# A minibinder against bacteriophage f237 ORF10

The target was bacteriophage f237 ORF10, from Rheinheimera.

Target sequence: MFSADMLAELKKAKGYSKDAEILEVLPKSTRSIVSEIKSGKRHLTEEQALFIAHECGLNVQWVLVQLAEETAKTEEAKTVWHDLAKKIRRSATAALLAVIVIFGGLNQNSEPSALGV

Starting binder: SEEEDKEILKLLKALVDSDDPDAPEVFLTHLSITYQSAIANGEPSQMSKSSLILQALRGAHAALEERKKKKKKQ

Backbone model:
């Protein structure tokens, strides 16, 4: 889950060990919101995702595309967003590629996370 | 809205299928500007997620069309 991975990135970047510490910095968050994001029942808002991108040094545009894929309401829409993300990866600038590699490496023991799984 | 979501899907497919090698970067630029501007202006109730994405897509396609016109003149 991209939103859950973003919470994990925030914890790593800030050195948090507990989810309760997320509540102190993440805008408009509650204990139930964080729990629901971790379980996949809820997604970050754009404001929350942009906050995390800023704090973690992630590429804002990439974060917005990933969130759009995750929050798309139909499988057709998710597929088209996924295809755009793949096109971006093939044509990405060095800065965008660096964000993709760092995010994937930090998330799963140096393996890139699947951009949807 | 459903109408916005349908147009988003149409424009997104056109962007993915575009022959312009810069199409992804043009879209990302418009997306970033649109979202950051909306956040900086607070919480615009009239600017839903669908409206922001649609604005970014429309801006990107307009820019890509302008690039095609310049190439034809040169």

All structures and effects on binding described here were computed, not measured.

## Trial 1: Phe27Trp

Phe27, on the binder's second helix, rested against the target's Trp81 and Leu84. Swapping it for tryptophan was predicted to be severely damaging, and the binder could no longer be placed reliably. The larger indole ring probably did not fit the space beside these hydrophobic residues.

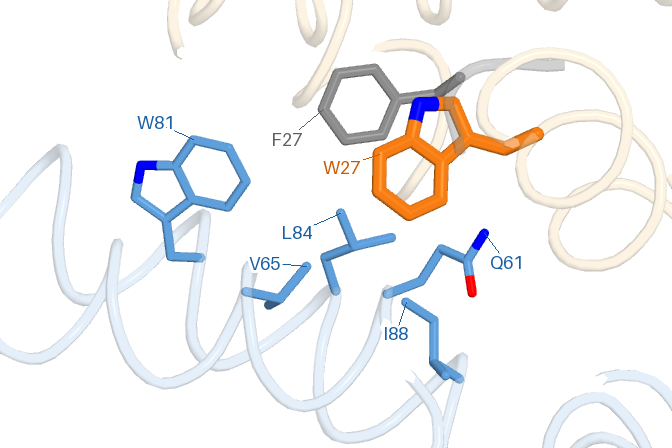
Phe27Trp near the target's Trp81 and Leu84, with the old side chain in gray, the new one in orange and target residues in blue. In every panel, a dashed line is a polar contact in that particular model; the description keeps to bonds found in a majority of the models.

## Trial 2: Lys49Pro

Lys49, on the binder's third helix, made a salt bridge with the target's Glu46 and a hydrogen bond to its Thr71. Proline was predicted to be tolerated, leaving the baseline in place. It still touched Glu46 but made neither polar bond. Elsewhere, binder Asp5 gained a salt bridge to target Lys73, and binder Tyr35 left target Leu64. The lysine's bonds apparently contributed little, or their loss was offset.

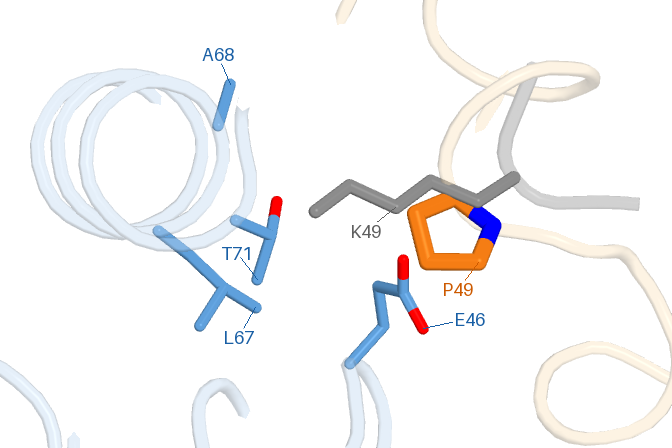
Lys49Pro beside the target's Glu46 and Thr71.

## Trial 3: Leu9Ser/Phe27Trp

Leu9, on the binder's first helix, lay across the target's Glu76, Ala77 and Val80, while binder Phe27 met target Trp81 and Leu84. The pair of swaps gave a large predicted loss, with no dependable binding mode. Since Phe27Trp had done as much alone, the serine's effect could not be judged.

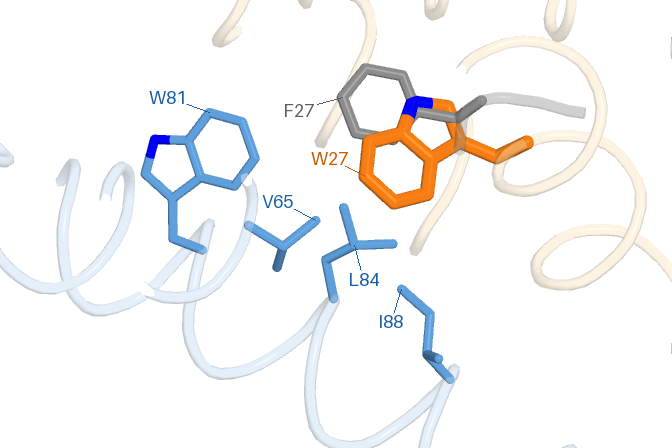
The Phe27Trp swap of this pair, with the target's Trp81 and Leu84.

## Trial 4: Leu12Trp

Leu12, about a turn further along the binder's first helix, sat against the target's Val80 and Trp81. Tryptophan was computed to be highly unfavorable, and the placement of the binder became uncertain. A site that accommodated leucine likely had no room for a rigid double ring.

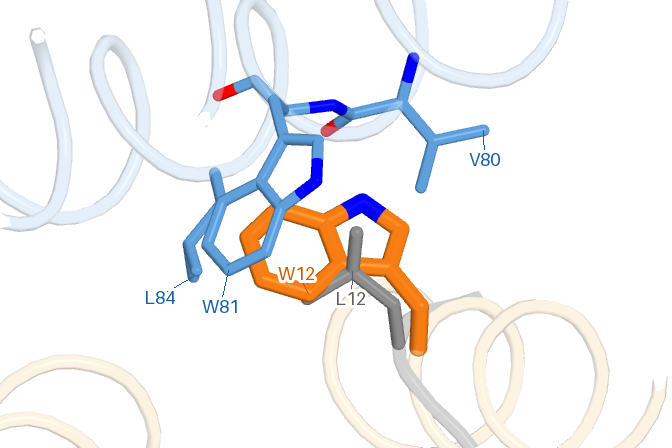
Leu12Trp laid onto the earlier design's pose, with the target's Val80, Trp81 and Leu84.

## Trial 5: Phe27Ile

Isoleucine replaced the binder's Phe27, the ring contacting target Trp81 and Leu84. This variant underperformed badly in silico and yielded no trustworthy complex. Hydrophobicity alone was evidently insufficient. With both a larger and a smaller, branched residue disfavored, the site seemed to need the size and flat shape of a phenyl ring.

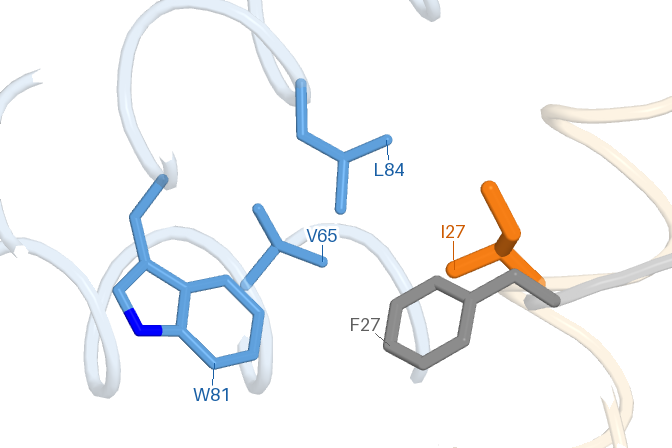
Phe27Ile with the target's Val65, Trp81 and Leu84.

## Trial 6: Gln36Leu

Gln36, on the binder's second helix, had no persistent contact with the target. The swap to leucine was computed to be unfavorable. Leucine made no lasting contact either, so the contacts did not explain the loss.

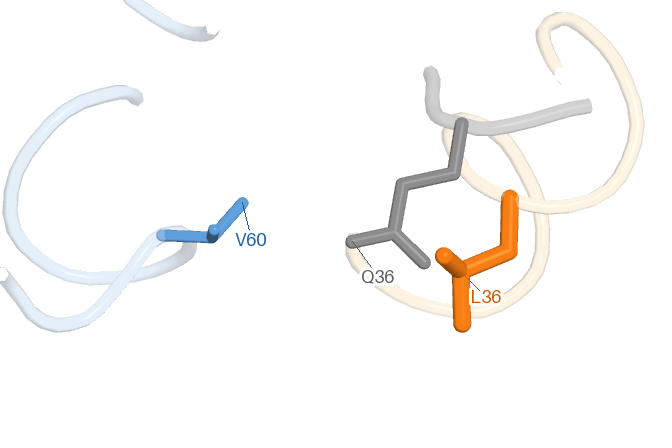
Gln36Leu with the target's Val60.

## Trial 7: Leu9Trp

The binder's Leu9, which covered target Glu76, Ala77 and Val80, became tryptophan. The predicted loss was large, and no reliable arrangement of the two proteins emerged. As at position 12, extra bulk may have kept the first helix from lying close to the target.

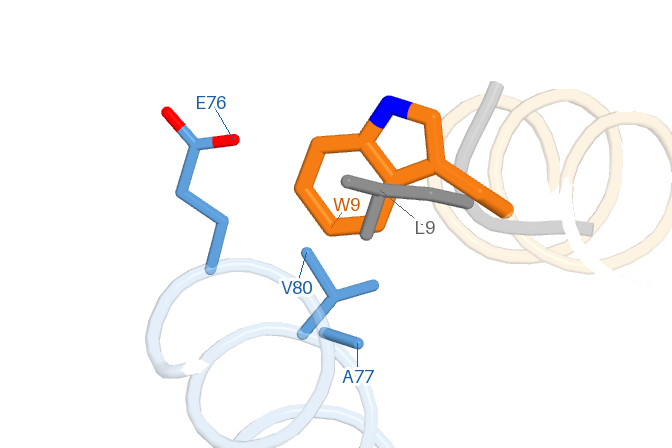
Leu9Trp facing the target's Glu76, Ala77 and Val80.

## Trial 8: Leu28His/Glu43Tyr

Leu28, on the binder's second helix, touched the target's Gln61, Ile88 and Leu96, whereas Glu43, in a binder loop, had no regular partner. Together the swaps underperformed the baseline in silico.

His28 kept Ile88 and reached target Lys87 but gave up Gln61 and Leu96. Tyr43 found the target's Glu46 and Leu50. Meanwhile, binder Leu9 and Lys13 lost target Val80, and binder Leu15 lost its backbone hydrogen bond to Lys87. A polar ring may have suited the largely hydrophobic site at position 28 poorly, although neither swap was tested alone.

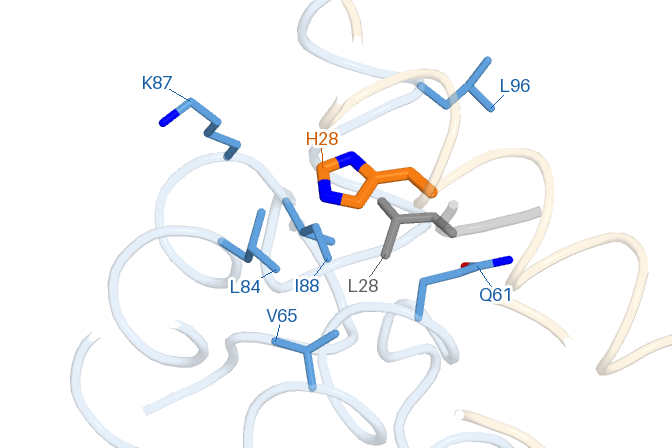
The Leu28His swap among the target's Gln61, Lys87, Ile88 and Leu96.

## Trial 9: Leu28Phe

The binder's Leu28, in contact with target Gln61, Ile88 and Leu96, was changed to phenylalanine. This was predicted to be advantageous, and the variant became the baseline.

The ring kept leucine's partners and added target Trp62. Binder Tyr35 traded target Leu64 for Val60 and His54, forming a hydrogen bond with the histidine, while binder Phe27 lost target Trp81. The benefit plausibly came from wider nonpolar contact at position 28, the new placement of Tyr35, or both.

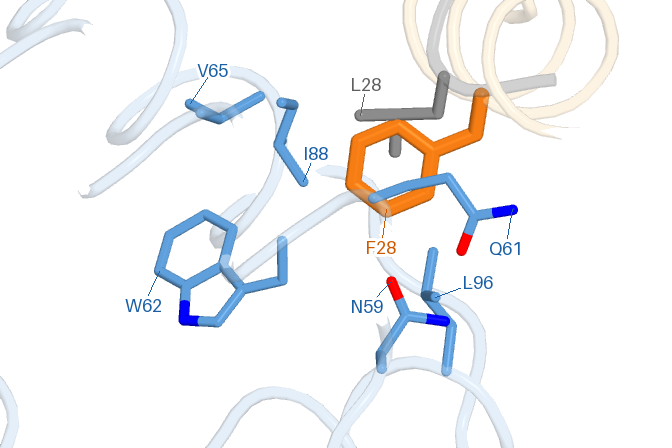
Leu28Phe with the target's Gln61, Trp62, Ile88 and Leu96.

## Trial 10: Ser18Gln

Ser18, in the loop after the binder's first helix, made a backbone hydrogen bond to the target's Lys87. Glutamine brought a predicted loss. It had no stable contact with the target, binder Leu15 also lost its backbone bond to Lys87, and binder Val16 came away from target Asp83. The longer side chain may have altered the local backbone shape at the end of the helix.

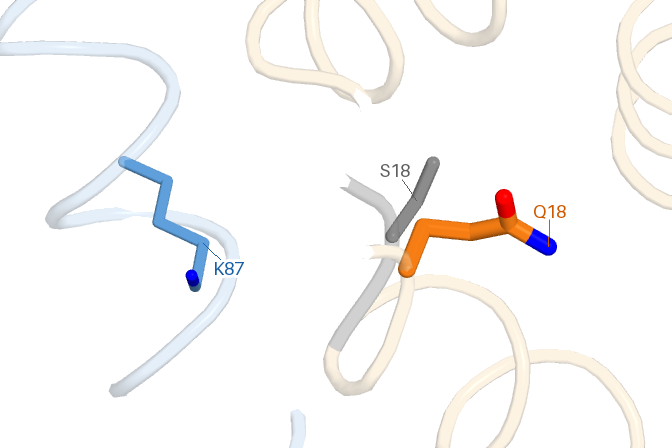
Ser18Gln near the target's Lys87.

## Trial 11: Phe28Arg

The binder's Phe28 lay among target Gln61, Trp62, Ile88 and Leu96. Arginine there was predicted to be very damaging, leaving no credible docked structure. Burying a charge against mostly nonpolar neighbors is costly, and the target's nearby Lys87 and Arg89 may have added repulsion.

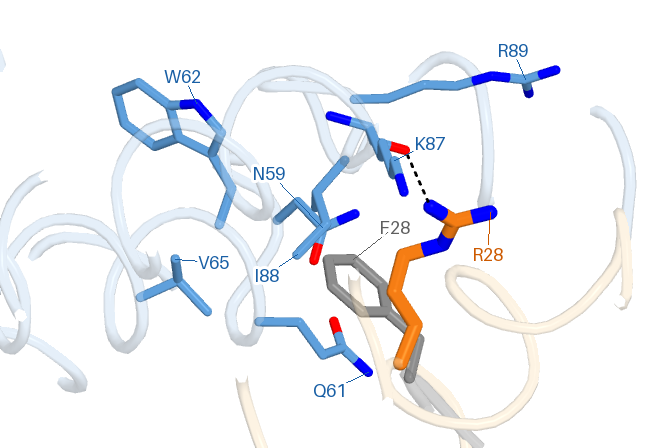
Phe28Arg with the target's Gln61, Trp62, Lys87, Ile88 and Arg89.

## Trial 12: Leu12Asn/Ser18His

Binder Leu12 contacted the target's Val80 and Trp81, and binder Ser18 made its backbone bond to target Lys87. The combination was computed to be strongly unfavorable, and the binder's position was unresolved. A polar amide against a hydrophobic surface was a likely cause, but position 18 had also been sensitive, and the effects could not be separated.

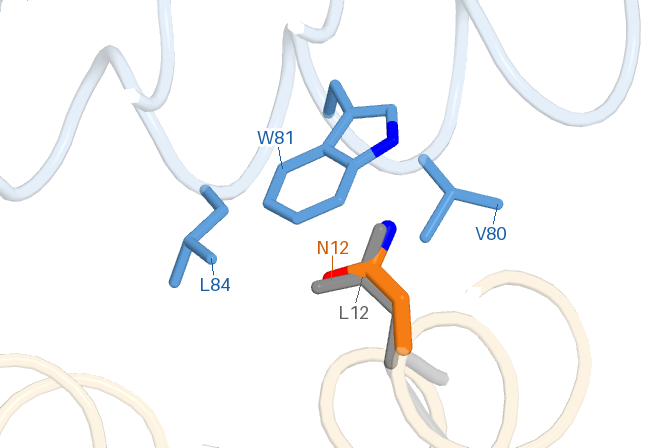
The Leu12Asn swap beside the target's Val80, Trp81 and Leu84.

## Trial 13: Phe28Ile/Lys49Leu

In the baseline, binder Phe28 touched target Gln61, Trp62, Ile88 and Leu96, while binder Lys49 lay against target Glu46 and hydrogen-bonded to Thr71. The double swap outperformed that design in silico and was carried forward as the new baseline.

Ile28 retained only Gln61 and Ile88. Leu49 stayed against Glu46, made a backbone hydrogen bond to it, and reached the target's Leu64, Leu67 and Ala68. Binder Phe27 regained target Trp81, and binder Asp5 formed a salt bridge with target Lys73. Binder Val16 shifted from target Asp83 toward Lys87, while binder Leu15 and Ser18 lost their backbone bonds to that lysine.

Leucine probably made better use of a nonpolar patch than lysine had, though no variant isolated its contribution. The backbone bond from Ser18 was evidently dispensable in this setting.

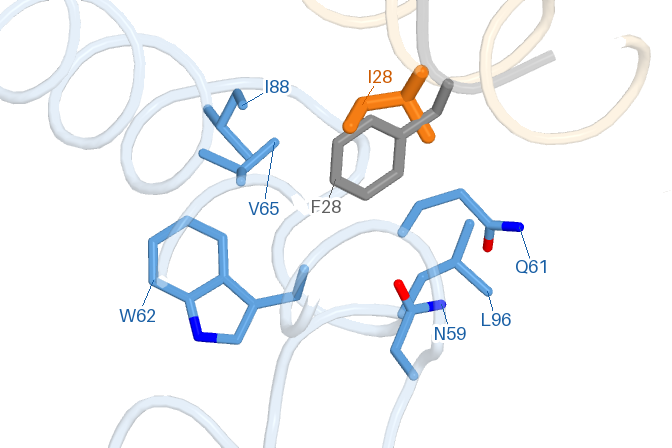
The Phe28Ile swap with the target's Gln61, Trp62, Ile88 and Leu96.

## Trial 14: Ser32Gly/Ser37Arg

On the binder's second helix, Ser32 touched the target's Gln61, and Ser37 had no consistent partner. The swaps were predicted to be neutral, so the baseline was unchanged. Gly32 only grazed Gln61, and Arg37 did not engage the target, suggesting that neither serine was important to the interface.

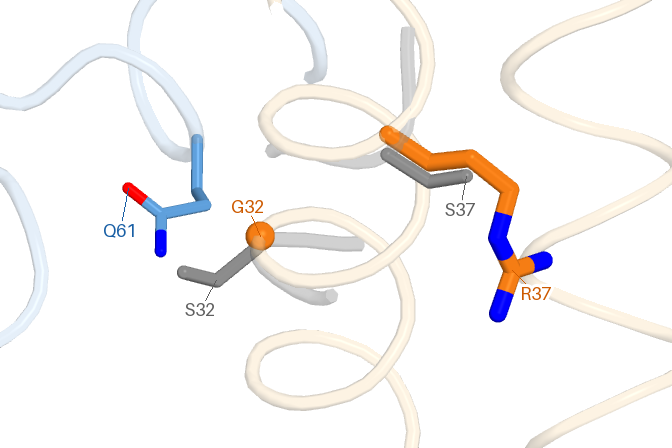
Ser32Gly/Ser37Arg with the target's Gln61.

## Trial 15: Phe27Tyr/Leu49Phe

Binder Phe27 sat against target Trp81 and Leu84, and binder Leu49 against target Glu46, Leu64, Leu67 and Ala68. These swaps produced a steep predicted loss, and the complex could not be modelled with confidence. A buried hydroxyl at position 27 would be consistent with that site's earlier intolerance, but the ring at position 49 could also have been too bulky.

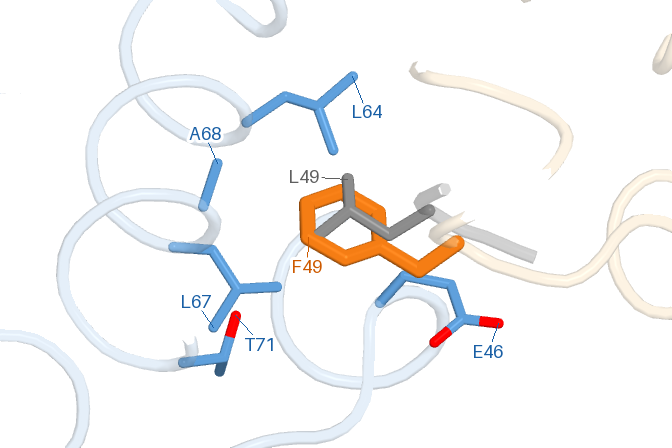
The Leu49Phe swap among the target's Glu46, Leu64, Leu67 and Ala68.

## Trial 16: Ile8Val/Val16Ile

On the binder's first helix, Ile8 just brushed the target's Trp81. Binder Val16 contacted target Val80, Leu84 and Lys87, with a backbone hydrogen bond to the lysine. The pair was computed to be unfavorable and was not kept.

Val8 remained marginal, and Ile16 kept valine's neighbors but lost the hydrogen bond. Binder Ser32 gained a hydrogen bond to target Gln61. The extra carbon at position 16 may have nudged the helix end away from Lys87, though a cost from Val8 could not be excluded.

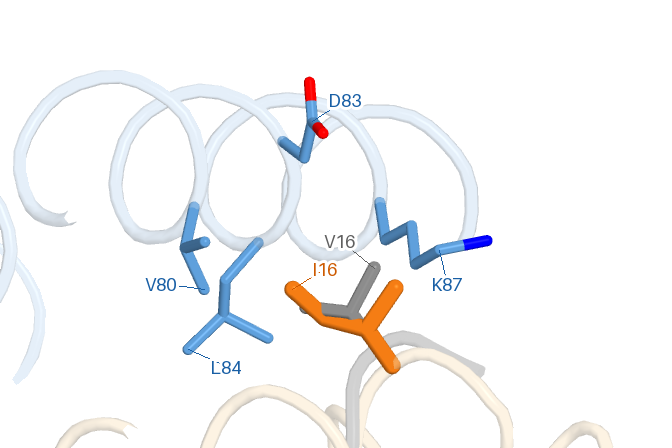
The Val16Ile swap with the target's Val80, Leu84 and Lys87.

## The final design

The best design came from trial 13 and differed from the start by Leu28Ile/Lys49Leu. It far outperformed the starting binder in silico, with a confidently predicted interface.

Final sequence: SEEEDKEILKLLKALVDSDDPDAPEVFITHLSITYQSAIANGEPSQMSLSSLILQALRGAHAALEERKKKKKKQ

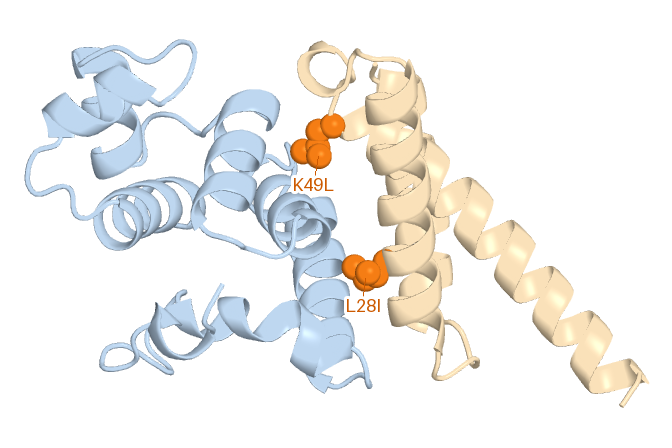
The final complex, with the target in pale blue, the binder in pale orange and the side chains that differ from the start as orange spheres.

## What this target wants

The predictions favored a closely fitted hydrophobic face. Binder Leu9, Leu12, Leu15 and Val16 followed the target helix carrying Ala77, Val80, Trp81 and Leu84, and binder Phe27 and Ile53 also met Trp81. Phenylalanine was the preferred residue at position 27, and leucine at 9 and 12. Position 28, facing target Gln61 and Ile88, accepted leucine, phenylalanine or isoleucine. The best design had leucine at 49, against the target's Leu64, Leu67 and Ala68.

Polar contacts accompanied this core in the final model: salt bridges from binder Asp5 and Lys13 to target Lys73 and Glu76, a hydrogen bond from binder Tyr35 to target His54, and backbone bonds from binder Val16 and Leu49 to target Lys87 and Glu46. None was tested in isolation.

The predictions argued against tryptophan at binder positions 9, 12 and 27, isoleucine at 27, arginine at 28, glutamine at 18 and leucine at 36. Less certainly, because they came in paired swaps, they disfavored polar groups at 12, 27 and 28, phenylalanine at 49 and isoleucine at 16. Positions 32 and 37 appeared more forgiving.